Designing a minibinder against a bacterial thioesterase domain-containing protein

Target sequence: MTMEKRIYYHDTDAGGVVYYANYLKYLEEARTEFLEKRKLSVKSFHERGMLYAVRKCTVTYKSPARYGDILLCDAQLQAVTAAQLIFKQHIHEKHTGRLLVEAEVTLVSLNKDFKPTQIPDDLKEKLLAKP

Starting minibinder: HKRFRFEVTDFEFERPDNGDGWWPLYLAFALAQPELKELSRSAPEIEVEFDFEFQADSRTRVRFRLEASADD

Here is the predicted structure of the unmutated complex.
């Protein structure tokens, strides 16, 4: 499932091109949608004493988005390790199908002391389930 | 390949935000915007790597490193 994002002027610089950092917002929103389809949320993790944080991110900017574009933002869970989630994500422009951004985002599960903590098996099952 | 490296150390805050920790990532990329923009003038694609290290101390310190590269 993909999320749609319309680009407004406030997303762009003076030249009408989306700020590089703003793509990270769209990527985070797509990961949020991924979790919600599995009845998961950052709140549900926090209630289990877990914090999730980006540990590593690789973003490849292939082509800019511009004012008025509609973006299709996805998230695929590539791997779940003992303490990490690895997402592969893409952003396409809806009208042309042009690939704008590729990303790999590694999240780590942390306890209250900000040390890595194991992801419970029941959460791993929910994360790996088909929606 | 054209590359630059942007590194922030000794950044401290009480704790990460409420999301999946995206705001430190956003901050790093926002601070790098001028360099990324300049790089984009000479290259069709830009690859940005971000690595984030959490320190296990009582003050919840965060350090991160950002590297960007591009093919000519």
């Amino acid at each position: 499932m993909t999320m749609e994002k319309r680009i407004y002027y406030h997303d762009t610089d003076a030249g009408g091109v989306v700020y590089y950092a703003n793509y990270l917002k769209y990527l985070e929103e797509a990961r949020t949608e991924f979790l919600e389809k599995r009845k998961l949320s950052v709140k549900s993790f926090h209630e289990r004493g877990m914090l999730y944080a980006v540990r590593k991110c690789t973003v490849t900017y292939k082509s800019p988005a511009r004012y008025g574009d509609i973006l299709l933002c996805d998230a695929q869970l590539q791997a779940v390790t003992a303490a990490q989630l690895i997402f592969k994500q893409h952003i396409h422009e809806k009208h042309t199908g042009r690939l704008l951004v590729e990303a790999e985002v590694t999240l780590v599960s942390l306890n209250k002391d900000f040390k890595p903590t194991q992801i419970p098996d029941d959460l791993k099952e929910k994360l790996l389930a088909k929606p | 390949h054209k590359r630059f490296r942007f590194e922030v150390t000794d950044f401290e805050f009480e704790r990460p935000d409420n999301g999946d920790g995206w705001w430190p990532l956003y901050l790093a990329f926002a601070l790098a915007q001028p360099e990324l923009k300049e790089l984009s003038r000479s290259a069709p694609e830009i690859e940005v790597e971000f690595d984030f290290e959490f320190q296990a101390d009582s003050r919840t310190r965060v350090r991160f490193r950002l590297e960007a590269s591009a093919d000519d």

All structures and binding changes described here are computed predictions, not experimental observations.

1. Q: What does F50W, in the binder's second strand, do to the starting design? A: It gives a far poorer predicted binder, so the starting design remains the baseline, the best design so far. F50 rests against target C57 and shares a backbone hydrogen bond with it. With tryptophan, no reliable bound arrangement emerges. The larger ring may not fit where the binder and target strands pair.

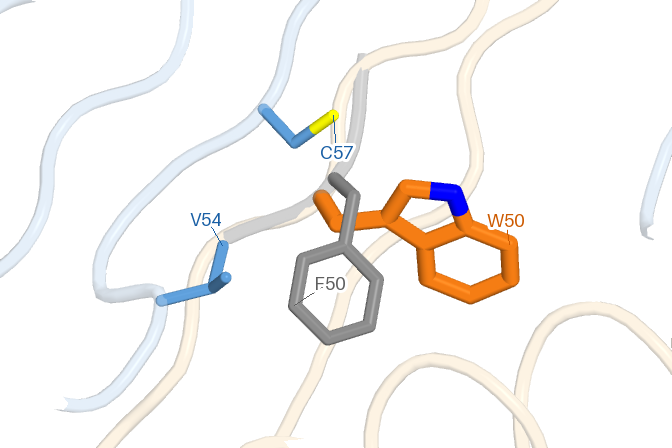
F50W beside target V54 and C57, with the old side chain gray, the new one orange and target residues blue. The close-ups each come from a single predicted structure, whose polar contacts are dashed; some don't hold up in repeat predictions, and the text doesn't count them.

2. Q: How does the binder fare with F29Q+I46V+D51S+T60N? A: The combination is computed to be unfavorable and is dropped. In the baseline, helix residue F29 lies against target A21, L24, V59 and Y61, while strand residue I46 touches target Y20 and pairs with the Y61 backbone. Binder D51 and T60 make little or no contact. The variant cannot be placed with confidence. A polar glutamine in a hydrophobic patch is a plausible cause, but the mutations are not tested separately.

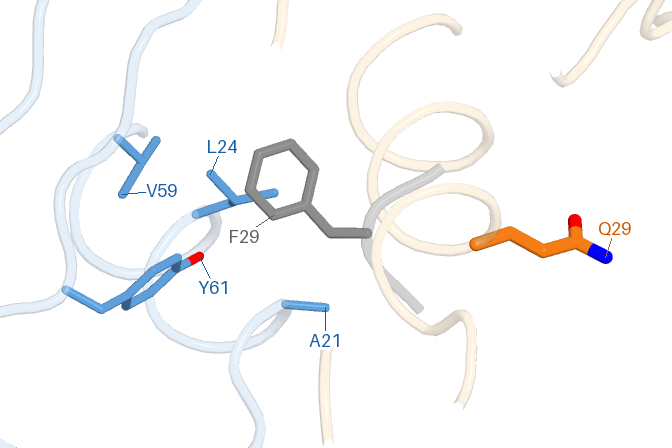
F29Q with target A21, L24, V59 and Y61, the variant superimposed on the earlier design's pose.

3. Q: What about V48F, in the second strand? A: The modelled interface deteriorates, and valine stays. V48 hydrogen-bonds through its backbone to target V59 and sets its side chain against target Y61. Phenylalanine leaves the binder's position uncertain. Both residues are hydrophobic, so the likely problem is the room an aromatic ring needs.

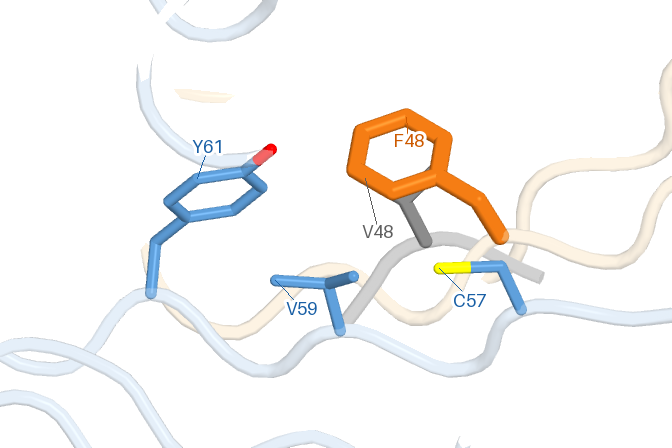
V48F near target C57, V59 and Y61.

4. Q: Farther along that strand, what follows from F52M? A: Predicted binding is about the same, and the baseline keeps F52. Methionine gives up the ring's packing on target V54 and R55 but preserves the backbone hydrogen bond with R55. This suggests that strand pairing matters more here than the aromatic side chain.

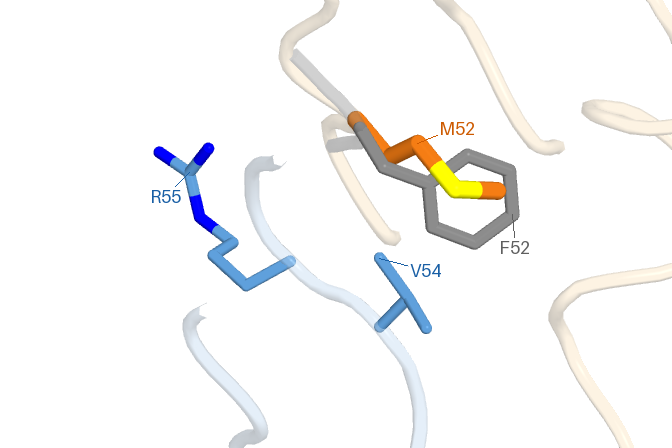
F52M alongside target V54 and R55.

5. Q: What is the effect of E45T, in the loop before the second strand? A: It is computed to be neutral and is not kept. E45 lies against target K62 and forms a salt bridge with it, whereas threonine only grazes target T60, Y61 and K62. Binder F52 gains a backbone hydrogen bond to target R55. Either that compensates, or the salt bridge is worth little, as is common for charge pairs exposed to water.

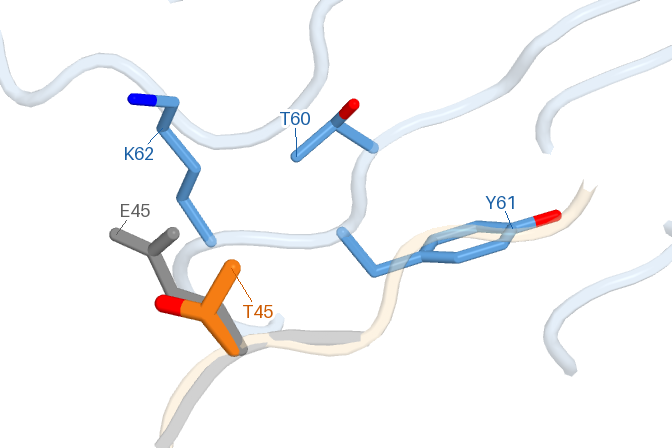
E45T next to target T60, Y61 and K62.

6. Q: How does D20G+Q33E+E49T+F54Y compare with the baseline? A: The modelled interface is about as good, and none of these mutations is adopted here. In the strand, Y54 extends phenylalanine's contact with target L110 to A53, V54 and F114, and hydrogen-bonds to the V54 backbone. T49, replacing a glutamate that made little contact, touches target K56 and hydrogen-bonds to T58. In the helix, E33 keeps the bond to the target Y20 backbone but leaves Y19, while G20 loses the loop aspartate's faint contacts. Gains and losses may cancel.

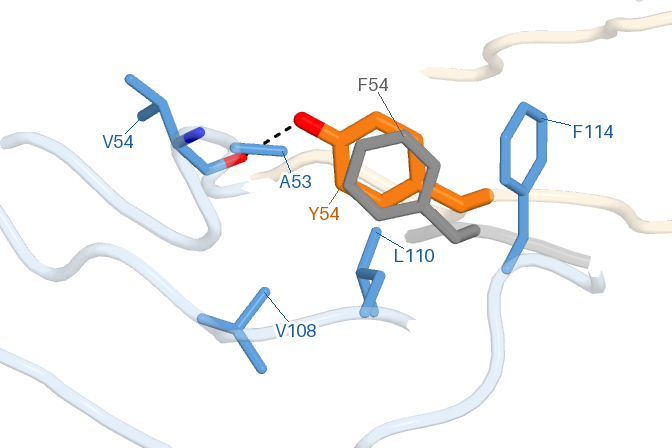
F54Y among target A53, V54, V108, L110 and F114.

7. Q: What happens with E47Q, which removes a charge from the second strand? A: This variant is a better predicted binder and becomes the baseline. Glutamine rests on target T58 just as glutamate did, so the local contacts do not explain the gain. Elsewhere, binder loop residue G21 acquires a backbone hydrogen bond with target Y52, which may contribute.

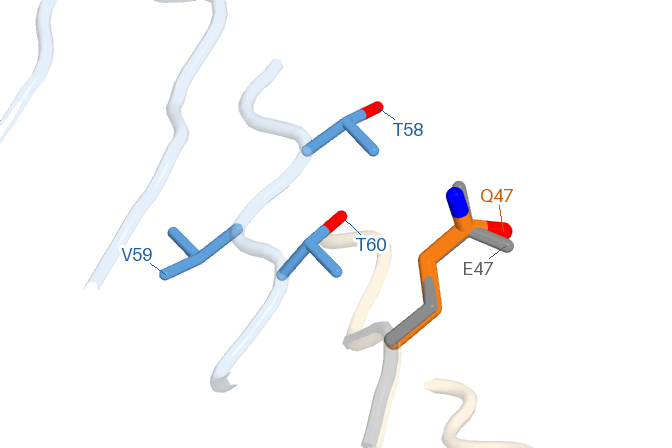
E47Q across from target T58, V59 and T60.

8. Q: What does L25F do in the binder's helix? A: It is computed to be unfavorable, so leucine is retained. L25 nestles against target L24, V54 and C57, but phenylalanine finds no lasting contact. Binder G21 also loses its bond to target Y52, and binder W22 leaves target K25 and E28. New polar links from the strand to target T60 and K56 do not make up the difference. The ring probably fits poorly in leucine's space.

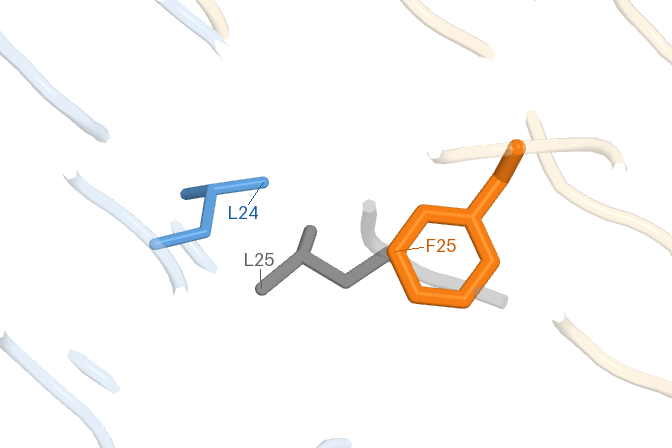
L25F near target L24, with the old binder superimposed on the new pose.

9. Q: Where does N18Y+G19A+V48A+E49P lead? A: The modelled interface deteriorates sharply, and the baseline stands. Loop residues N18 and G19 only brush the target near V42, whereas strand residues V48 and E49 engage target T58, V59 and Y61. The variant has no dependable binding geometry. Proline tends to disrupt strands and alanine offers less packing than valine, so those mutations are suspects, though the loop changes cannot be excluded.

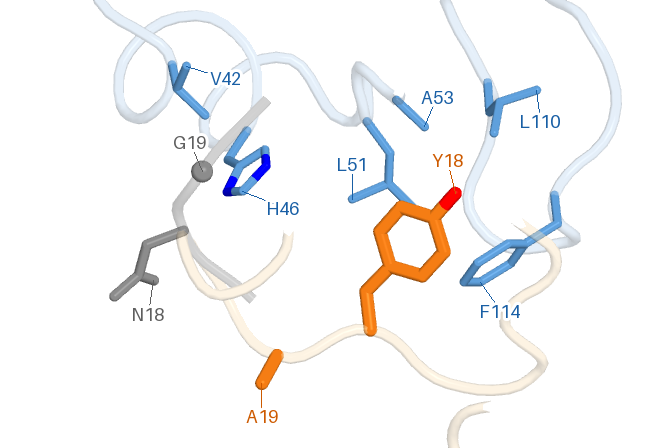
N18Y and G19A with target V42, H46, L51, A53, L110 and F114, the variant overlaid on the earlier design's pose.

10. Q: And E49Q on its own? A: The result is a poorer predicted binder, so E49 stays. The side chain moves from target T58 to K56, and the binder shifts on the target. It gains contacts with target Y20, T60 and A53, but binder G21 and W22 lose their hold on target Y52, K25 and E28. The cost may come from this repositioning more than from the amide's own contacts.

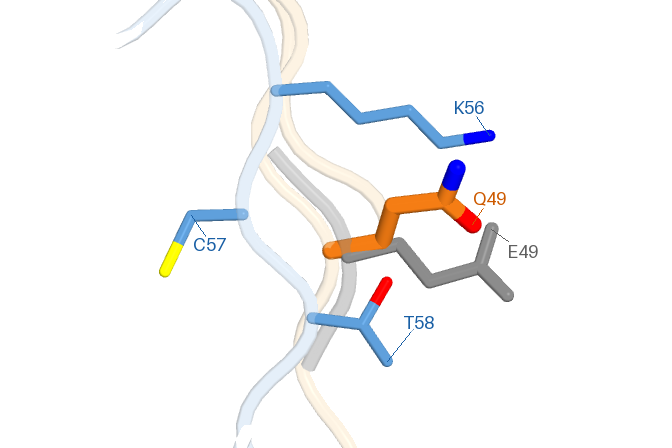
E49Q beside target K56, C57 and T58.

11. Q: What comes of D20M+Y26L+E49S+F50Y? A: The set is computed to be unfavorable and is discarded. In the loop, M20 touches target A53 but gives up aspartate's salt bridge with R31 and backbone bond with V54, while removing a like charge near target E28. Helix residue L26 still meets target A21 and K25. In the strand, S49 hydrogen-bonds to target T58 instead of packing there, and Y50 stays paired with target C57 while trading V54 for L24 and V59. Weaker loop anchoring could be responsible, since binder G21 also loses its bond, but no mutation is isolated.

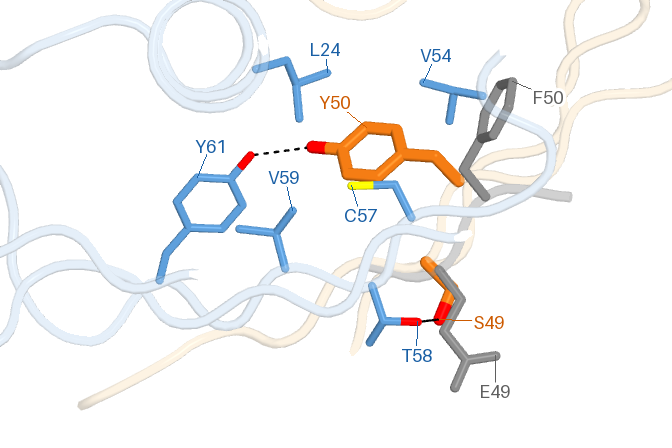
F50Y and E49S with target L24, V54, C57, T58, V59 and Y61.

12. Q: How does S40E, in the helix, turn out? A: The modelled interface deteriorates, and serine remains. Both residues hydrogen-bond to target Y20, so that contact offers no explanation. As with L25F, the strand gains links to target T60 and K56 while binder G21 and W22 lose theirs to target Y52, K25 and E28. The longer side chain may nudge the binder into a less favorable seating.

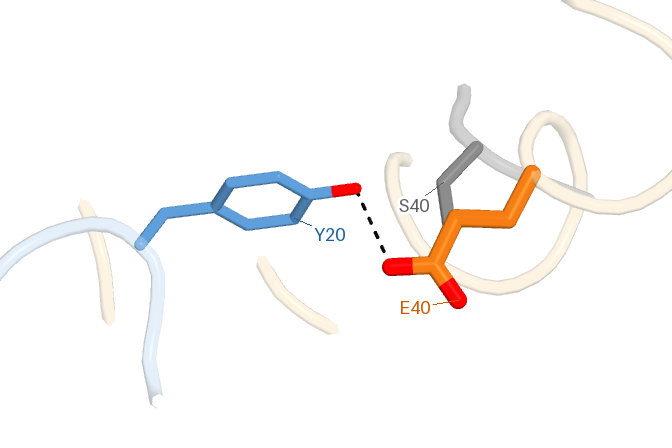
S40E next to target Y20.

13. Q: What does Q33R+K37Q+E49R+F50N produce? A: It produces a much poorer predicted binder, which is set aside. In the baseline helix, Q33 touches target Y19 and bonds to the Y20 backbone, and K37 forms a salt bridge with target D13. Strand residues E49 and F50 cover target T58, V54 and C57. No trustworthy placement is found for the variant. Removing both a charge pair and a hydrophobic side chain could explain this, although the arginines may also contribute.

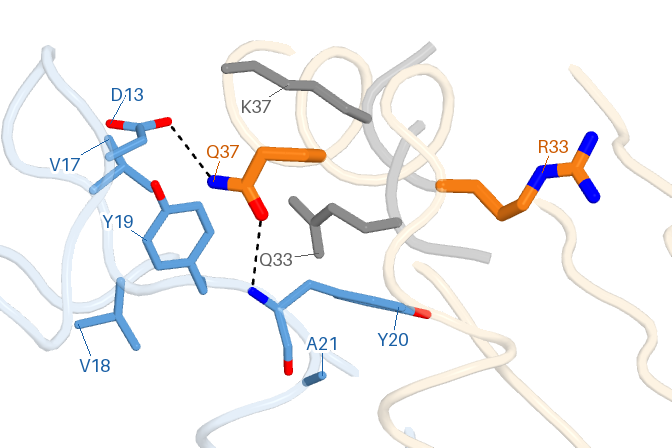
K37Q and Q33R near target D13, V17, V18, Y19, Y20 and A21.

14. Q: How does W22D+Q33E+F50M+F54Y fare? A: The modelled interface improves greatly, and all of these mutations enter the baseline. In the helix, W22 lay against target K25 and E28; D22 forms a salt bridge with target R31, despite sitting against the like-charged E28. E33 loses glutamine's bond to target Y20 and only skims Y19. In the strand, M50 keeps the packing and backbone bond with target C57 but releases V54. Y54 reaches beyond target F114 to A53, V54 and L110, and hydrogen-bonds to the V54 backbone, as binder G21 now does too. Q33E and F54Y also appeared in the neutral variant 6, which hints that W22D, M50 or the combination matters, but no single mutation can be credited.

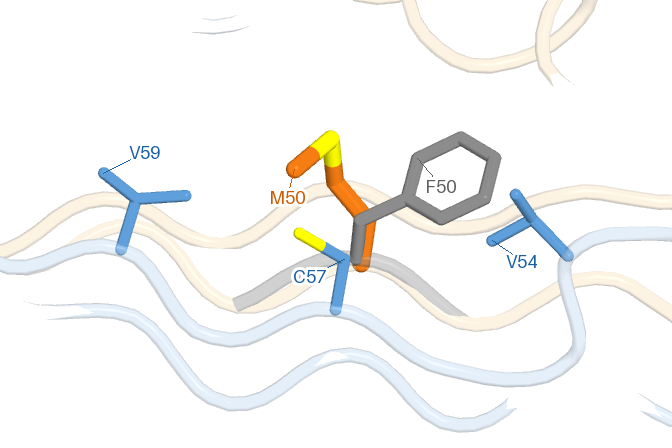
F50M alongside target V54, C57 and V59.

15. Q: What is the result of F29I, in the helix? A: It is computed to be favorable and joins the baseline. Isoleucine keeps phenylalanine's contacts with target Y20, A21 and L24 but no longer reaches Y61. Binder V48 now packs against target V59, although hydrogen bonds from binder Y26 and S40 to target L24 and Y20 disappear. A smaller side chain that is still hydrophobic, unlike the glutamine of variant 2, may let the helix and strand settle more snugly.

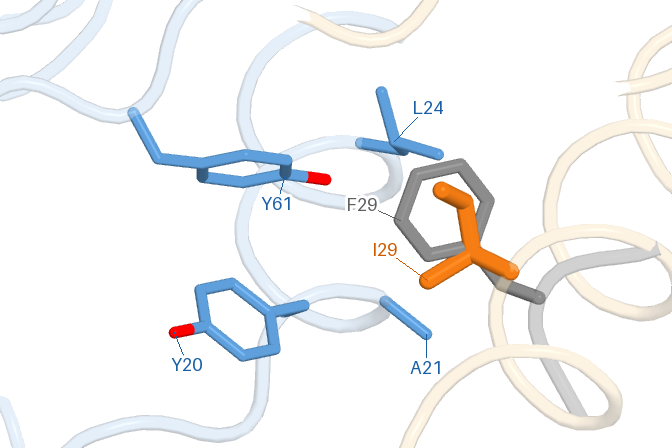
F29I among target Y20, A21, L24 and Y61.

16. Q: What happens with G21Y+Q47S+M50L+T60M? A: The variant is a poorer predicted binder, leaving the baseline unchanged. In the loop, Y21 gains packing on target L51, A53 and F114 but forfeits glycine's backbone bond with target V54. In the second strand, S47 exchanges contact with target T58 for a hydrogen bond to target T60, and L50 keeps the backbone bond to target C57 without the packing. Third-strand M60 touches target F114, as threonine did. The losses at binder positions 21 and 50 are plausible causes, but their effects cannot be separated.

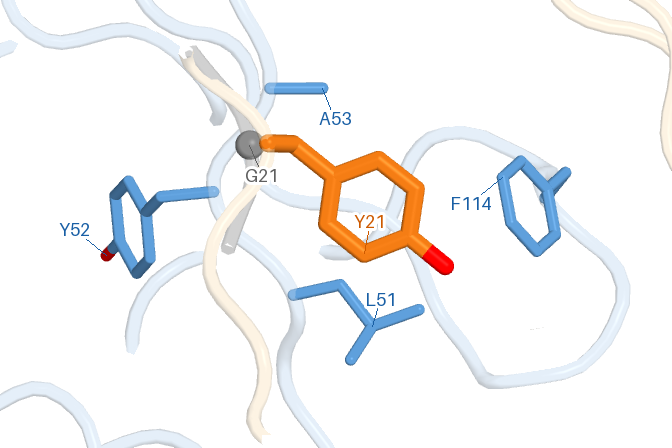
G21Y near target L51, Y52, A53 and F114.

The best design overall is variant 15, carrying W22D+F29I+Q33E+E47Q+F50M+F54Y. It is a far better predicted binder than the start, and its interface is modelled with confidence.

Final sequence: HKRFRFEVTDFEFERPDNGDGDWPLYLAIALAEPELKELSRSAPEIQVEMDFEYQADSRTRVRFRLEASADD

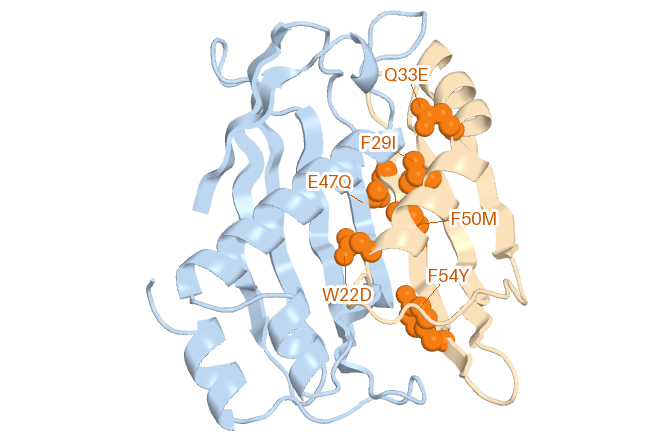
The whole final complex, with the target pale blue, the binder pale orange and side chains that differ from the start as orange spheres.

For this target, the predictions favor a binder strand whose positions 46, 48, 50 and 52 pair with the backbone of target Y61, V59, C57 and R55. Moderately sized hydrophobic side chains suit its middle, with valine at 48 and methionine at 50 in the best design. Glutamine is preferred to glutamate at 47, and the reverse holds at 49. The binder helix does best with aliphatic L25 and I29 covering the patch around target L24.

Around this core, the favored design uses G21 and Y54 to hydrogen-bond to the target V54 backbone, with the tyrosine also covering target L110 and F114. Its acidic D22 pairs with target R31, and its basic K37 with target D13, though these four positions are tested only in combinations. Binder positions 45 and 52 tolerate the substitutions tried.

The predictions argue against larger aromatic residues at binder positions 25, 48 and 50, and against glutamate at 40. Less certainly, they disfavor proline in the pairing strand, polar amides at 29 or 50, and changes that loosen the backbone anchoring of the loop around G21.